# A helical minibinder against a Thalassobaculum PAS domain

A phenylalanine stands out from a helix of the target, a PAS domain-containing protein from Thalassobaculum. Beside it lies a nonpolar patch, bordered by arginines at one end and a threonine at the other. All structures and effects on binding described here were computed by a prediction model, not measured in a laboratory.

Target sequence: MEAIIRQPLMASEPPVNDIVPDSRHPLVRRFAGLWEAKRGSRPLPLREDFPFEELAPWFGHVLIMDVIDGGRDFRYRMIGTTITQFLDRDYSGRLVSECEYGEGDARRRIEETFRQPVIDGRPVFRSGHVVWVADKTWRTYDSVHCPLSRDGAAADLTIGVLYFGSVAQSAPPGASFRNEGLLPDD

Starting binder sequence: GKTFMELIGEGVKKKYGTAAEQKKALENTHKDFLQYISIIYEDDEEKTKETKNFITRDFERTYNSIN

Modelled complex:
Amino acid sequence: MEAIIRQPLMASEPPVNDIVPDSRHPLVRRFAGLWEAKRGSRPLPLREDFPFEELAPWFGHVLIMDVIDGGRDFRYRMIGTTITQFLDRDYSGRLVSECEYGEGDARRRIEETFRQPVIDGRPVFRSGHVVWVADKTWRTYDSVHCPLSRDGAAADLTIGVLYFGSVAQSAPPGASFRNEGLLPDD
Amino acid sequence: GKTFMELIGEGVKKKYGTAAEQKKALENTHKDFLQYISIIYEDDEEKTKETKNFITRDFERTYNSIN
């Protein structure tokens, strides 16, 4: 019997849903399509299904996490150089539990973002404001986070891409101020 | 045919207008590839080393061709 990670029911106020059915950024949607093609009929694609040559359109924007203790924590394995330069932060090698994030429930929202694809076995899309970096909260992002397996047994990595924009480019006006109920951008 | 970094260099030249921007984009791309290669081939030290050496020589050649 495979172990199933149950989420604690201790959260007093669940985070607002940042998930959009279709990402506004075409390369975020295209990455999810690549993931589906690599997965095929299997439960999860393998790490080796993503050779570096095929990731060229996304490099700089790639984010890879180790899944720790079945999703109780995550380690930043790779943060693409466009991401680190935009955020002026590089969490590479650090656990999410060890990082200092901006304001509010940023860590909890980040943990949920990385945990959900492990739970679902499917891509998870996110968009909103960059609330985890205090001096970047006026900036917006689009991302997708996908489960990946080293050996086919469990989702022990996530691979995703993260793109940044202005409020006018990435989300409807005021959308990130109301992450709860953010509508998909056609 | 063209090598992998030569193809990347063509895309970089189309995307960025100055040599300085193009060189910086290639530097960042090279760093990203090295990080990724370390992850995807982490169980095979020889393949990791060979792939990193190959992409670095290819990068240097392409990088030095930008005026």

That phenylalanine, target F52, met all three helices of the 67-residue binder, whose second helix supplied most of the interface. Each step edited the parent, meaning the best design up to that point.

## Step 1: N28→S + D43→W

Binder N28, in helix 2, touched target T81 and hydrogen-bonded to Q85, while loop residue D43 formed a salt bridge with target R47. Predicted affinity barely moved, and the parent stayed. Serine kept the asparagine's contacts, and tryptophan lay against R47, perhaps offsetting the lost charge pair.

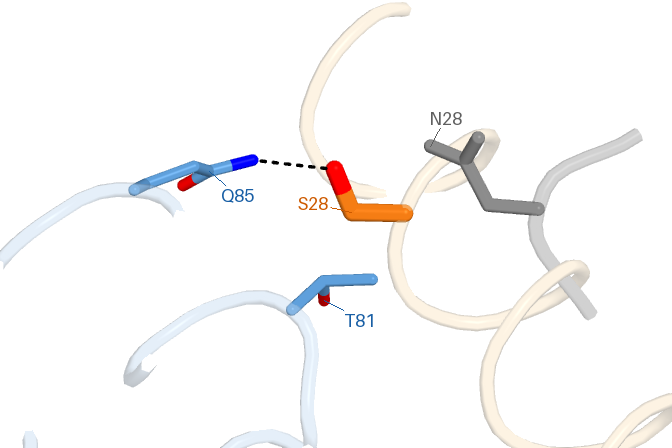
N28→S beside target T81 and Q85, with the old side chain gray, the new one orange and target residues blue. Each close-up shows one of several predicted models, with close polar atoms joined by dashes; the text counts only contacts that most of the models share.

## Step 2: D32→Y + Q35→I + I40→V

In helix 2, D32 hydrogen-bonded to the target backbone at G60 and T81 and to the T81 side chain. Binder Q35 rested on target M78, and I40 on target R47. Predicted affinity fell sharply, and the edits were dropped. The variant could not be placed reliably. A bulky tyrosine probably could not reproduce the aspartate's bonds, though no edit was tested alone.

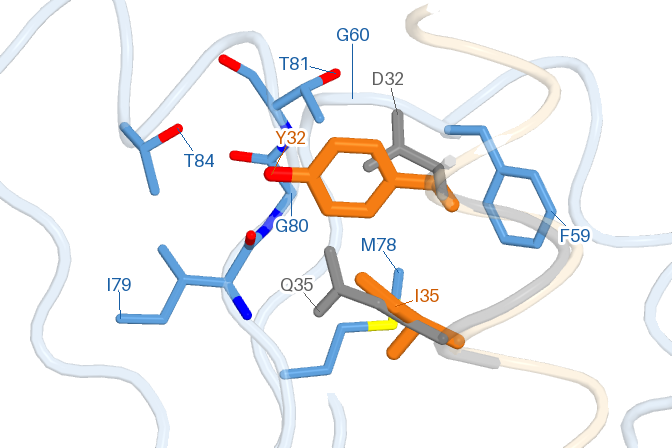
D32→Y + Q35→I, overlaid on the parent's pose, near target F59, G60, M78 and T81.

## Step 3: I40→L

Binder I40, at the end of helix 2, leaned on target R47. The edit was predicted to boost binding and was carried forward. Leucine retained R47 and also reached target P51, although binder F4 lost target F52 and binder D32 lost target M78. Branching farther from the backbone may have suited both this surface and the helix.

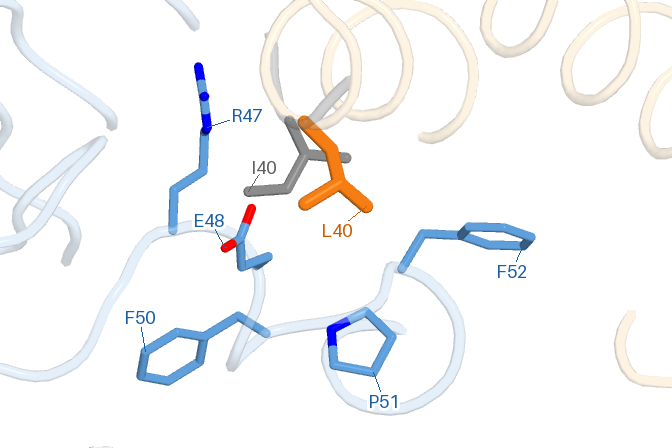
I40→L near target R47, P51 and F52, with the old binder overlaid on the new pose.

## Step 4: V12→I

In helix 1, V12 only grazed target L182. Predicted affinity held level, so the parent remained. Isoleucine made no lasting target contact, which presumably left its extra carbon little to contribute.

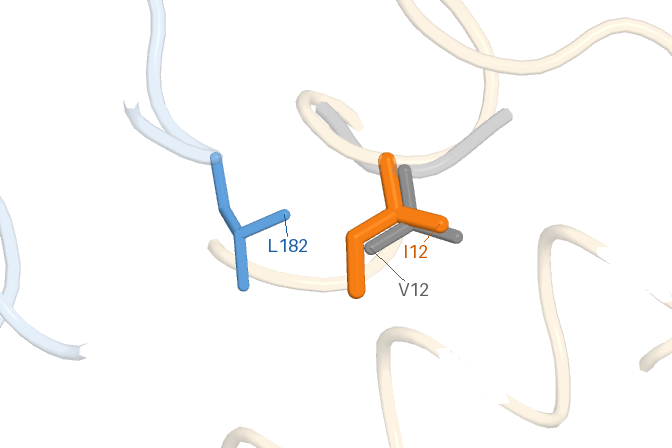
V12→I and target L182.

## Step 5: K15→Y + F33→V + Y36→I

Binder K15, in helix 1, brushed target N179 and G181. In helix 2, F33 touched target F52, A56 and F59, while Y36 nestled among target F50, F52, L55, F59, I64 and M78, hydrogen-bonding to the F50 backbone. Predicted affinity rose, making this variant the parent.

The binder shifted. Y15 met target F177, V33 kept F52 and F59, and I36 retained only F52, F59 and M78. Binder F4 gained contact with F52 and F59. Smaller side chains may have let the helices settle differently, but no single edit could be credited.

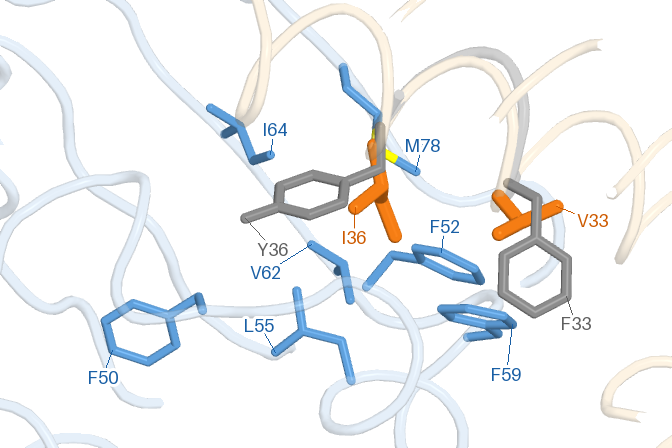
Y36→I + F33→V among target F50, F52, F59 and M78.

## Step 6: V12→I + I36→Y

Binder V12 had no steady partner, and I36 touched target F52, F59 and M78. The pair was expected to help, and both edits entered the parent.

The pose shifted again, and Y36 recovered its broad packing and its bond to the target F50 backbone. The backbone of binder I39 regained a hydrogen bond to target R47, while I12 merely skimmed target P173. Tyrosine, whose ring can fill a nonpolar hollow while its hydroxyl bonds at the rim, was the likelier contributor, since V12→I alone had done little earlier.

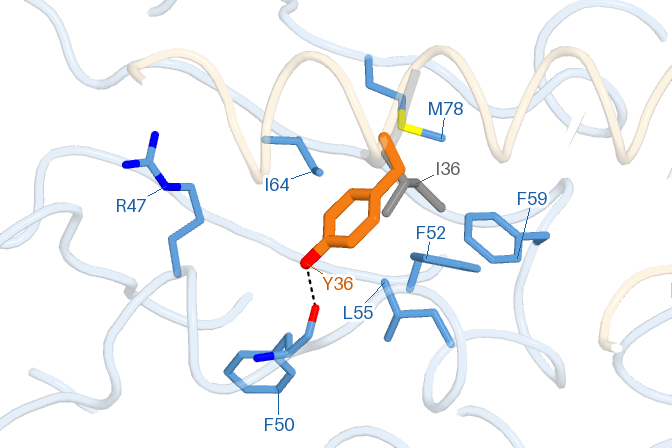
I36→Y among target F50, F52, L55, F59, I64 and M78.

## Step 7: D32→Y + Y36→G + D43→F

Binder D32 bonded to target G60 and T81, Y36 filled the hollow beside target F52, and D43 paired with target R47. The combination was predicted to diminish binding greatly and was discarded. No trustworthy pose emerged. Losing both the aspartate's bonds and the ring at 36 plausibly did the damage, and glycine also tends to destabilize helices.

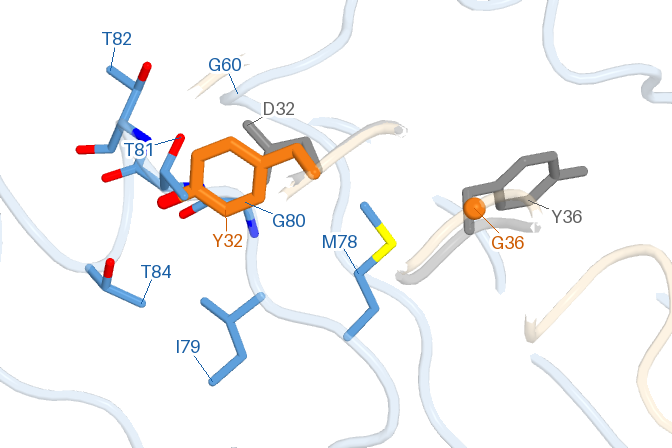
D32→Y + Y36→G, overlaid on the parent's pose, near target G60, M78, G80 and T81.

## Step 8: I39→D

Late in helix 2, I39 lay against target I64, R77 and M78, its backbone bonded to R47. Predicted affinity fell, and the parent was kept. Aspartate formed salt bridges with R47 and R77 but gave up I64 and M78, and binder E42 lost its own bridge to R47. The new charge pairs apparently did not repay the lost nonpolar packing.

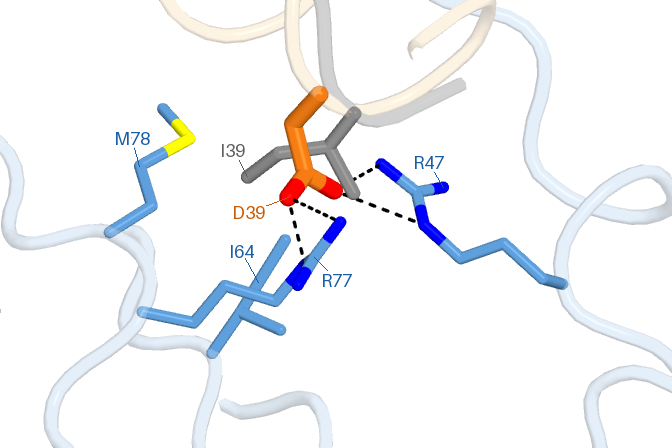
I39→D beside target R47, I64, R77 and M78.

## Step 9: F4→H + N28→H

From helix 1, F4 covered target F52, E53, A56 and F59, while binder N28 met target T81 and Q85. These edits were expected to hurt badly and were not retained. H4 touched only E53, whereas H28 kept its partners and added a backbone hydrogen bond to T81. This pointed to lost nonpolar cover at position 4, although neither edit was isolated.

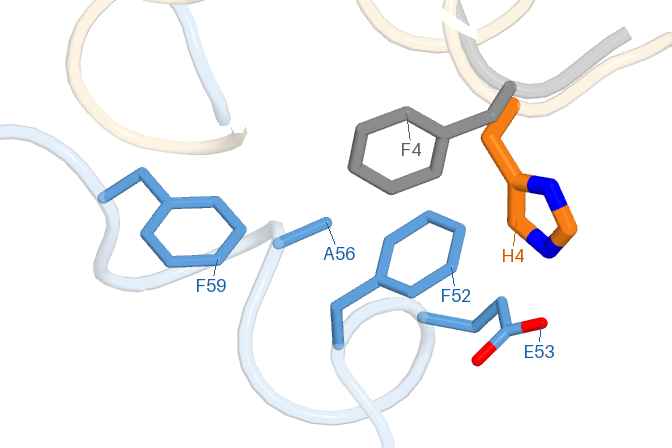
F4→H beside target F52, E53, A56 and F59.

## Step 10: I39→S + E42→F

Binder I39 touched target I64, R77 and M78, and loop residue E42 formed salt bridges with target R47, R77 and R150. A fall in predicted affinity left the parent in place. Serine reached only R77, and phenylalanine rested on R77 and R150 without balancing their charge. Either loss could have mattered.

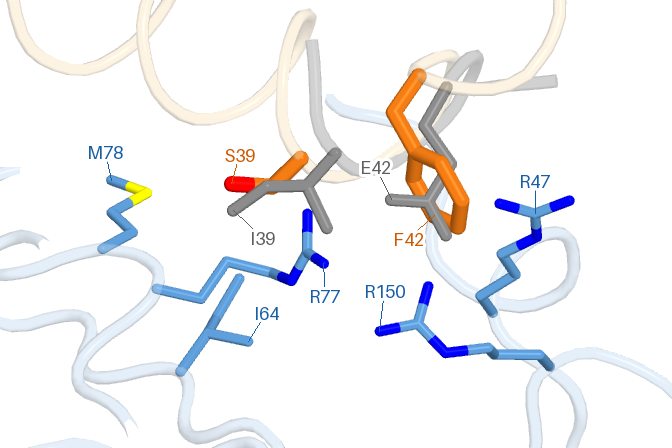
I39→S + E42→F near target R47, I64, R77, M78 and R150.

## Step 11: I39→K + D43→N

Binder I39 spanned target I64, R77 and M78, while D43 bridged to target R47. The edits were predicted to diminish binding and were set aside. Lysine kept R77 and M78 but lost I64, asparagine scarcely reached R47, and binder D32 lost its bond to target G60. Adding positive charge and removing negative charge near arginines was probably unfavorable.

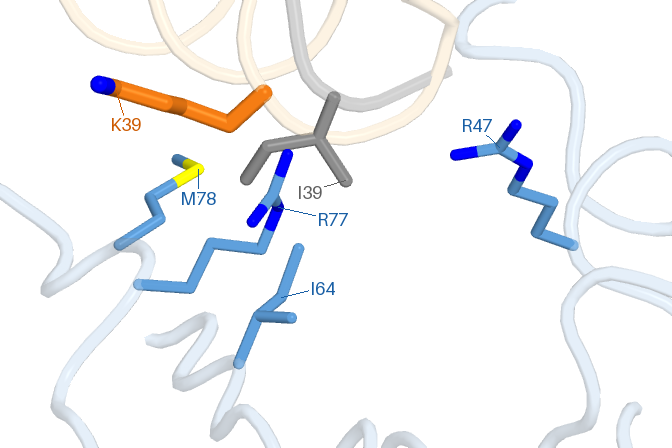
I39→K beside target R47, I64, R77 and M78.

## Step 12: Y15→I

Binder Y15 touched target A171 and hydrogen-bonded to the backbone of A168 and A171. Predicted affinity was essentially unchanged, and tyrosine stayed. Isoleucine only brushed target E180, G181 and L182, suggesting that the tyrosine's peripheral bonds were worth little.

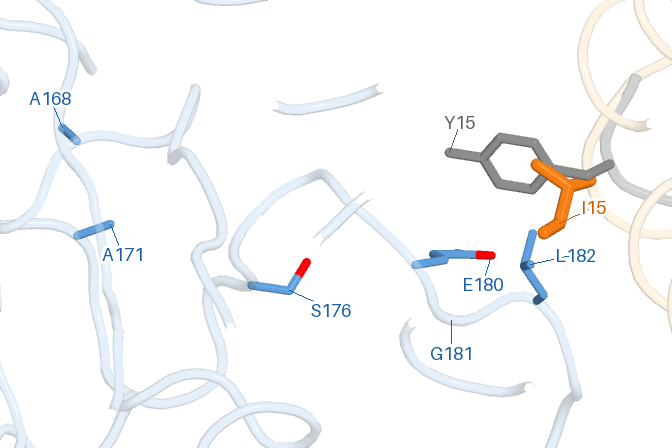
Y15→I near target A168, A171, E180, G181 and L182.

## Step 13: Q35→H + D43→L

Binder Q35 lay on target M78, and D43 paired with target R47. The edits were expected neither to help nor to hurt, so the parent stood. Histidine kept M78 and hydrogen-bonded to target R77, while leucine found no stable partner and binder E42 lost its bridge to R77. Gains and losses may have cancelled.

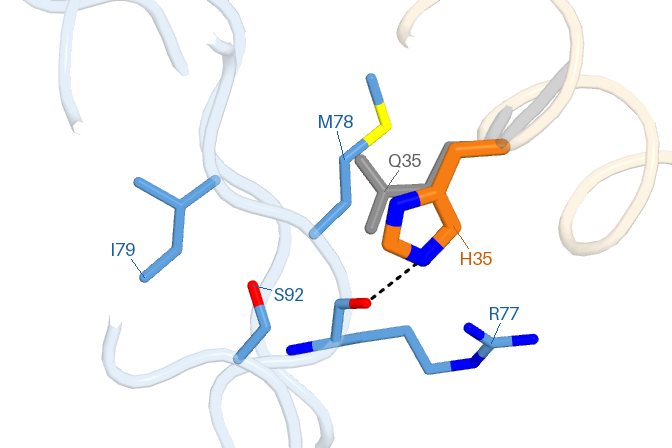
Q35→H beside target R77, M78, I79 and S92.

## Step 14: F4→Y + Y15→I

Binder F4 covered target F52, E53, A56 and F59, and Y15 bonded to target A168 and A171. With predicted affinity about the same, neither edit was kept. Y4 lost F59 but preserved the other contacts and bonded to the F52 backbone, while I15 met target R178 and E180. A six-membered aromatic ring at position 4 seemed to serve with or without a hydroxyl.

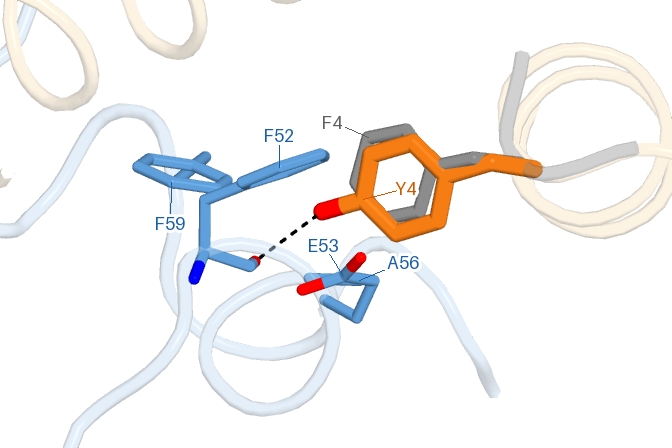
F4→Y beside target F52, E53, A56 and F59.

## Step 15: G11→D + Y15→K + K49→E

Binder G11 grazed target F177, Y15 bonded to target A168 and A171, and K49, in helix 3, had no regular partner. Predicted affinity hardly changed, and the parent was retained. None of the new residues held a target contact, again suggesting that Y15 was dispensable.

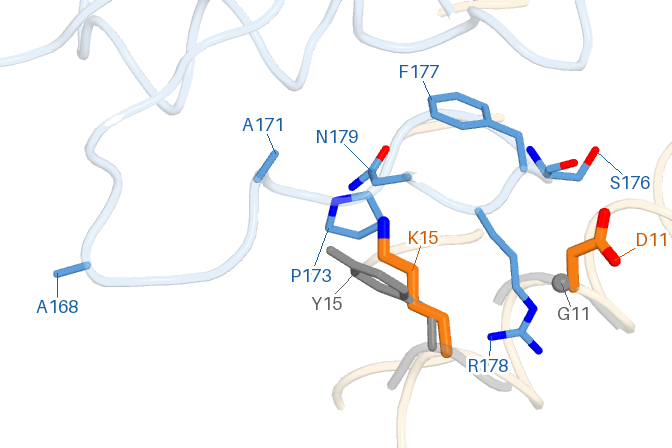
Y15→K + G11→D near target A168, A171, P173 and F177.

## Step 16: K31→E + I39→F

In helix 2, K31 touched target T81, and I39 touched target I64, R77 and M78. Little effect on binding was predicted, and the edits were not adopted. Glutamate still met T81 despite the reversed charge. Phenylalanine kept the backbone bond to target R47 and nestled against R47, I64, R77 and L157, apparently doing isoleucine's nonpolar job.

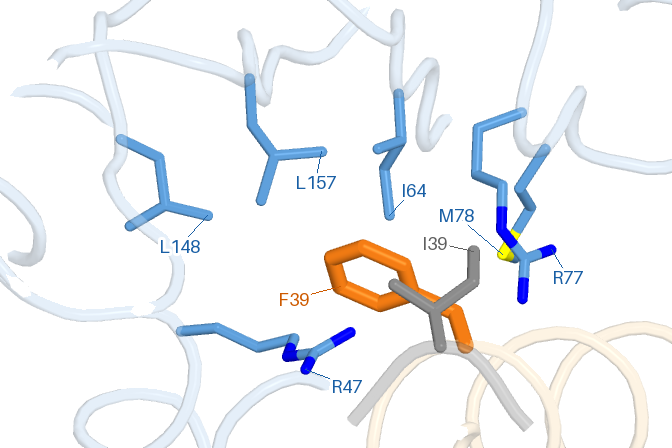
I39→F among target R47, I64, R77, M78 and L157.

## The resulting design

The best design came from step 6 and carried V12→I + K15→Y + F33→V + I40→L. Its predicted affinity was far above that of the start, and its interface was modelled with confidence.

Final sequence: GKTFMELIGEGIKKYYGTAAEQKKALENTHKDVLQYISILYEDDEEKTKETKNFITRDFERTYNSIN

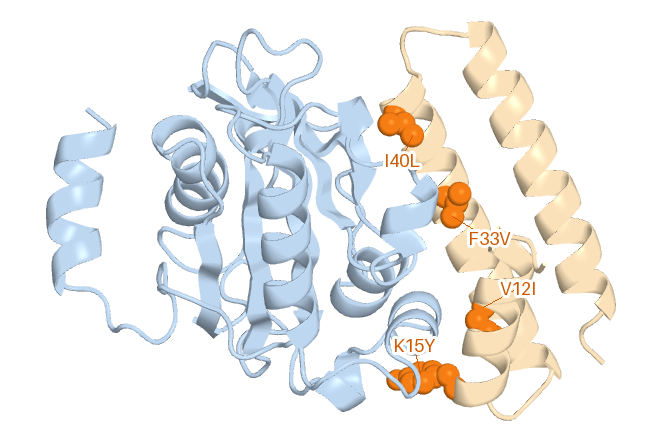
The final complex, with the target pale blue, the binder pale orange and side chains that differ from the start as orange spheres.

## What the target wants from a binder

The predictions favored a second helix presenting aspartate at 32 to target G60 and T81, and tyrosine at 36 to the hollow beside target F52, though both preferences rested on combined edits. They also favored a large nonpolar residue at 39 against target I64, leucine at 40, and phenylalanine or tyrosine at 4. Valine sufficed at 33, and glutamate at 42 plausibly complemented the target's arginines. Binder positions 12, 15, 31 and 43 tolerated change.

The variants to avoid carried polar or charged residues at 39, even when these made salt bridges. The steepest predicted losses came from combinations containing tyrosine at 32, glycine at 36 or histidine at 4.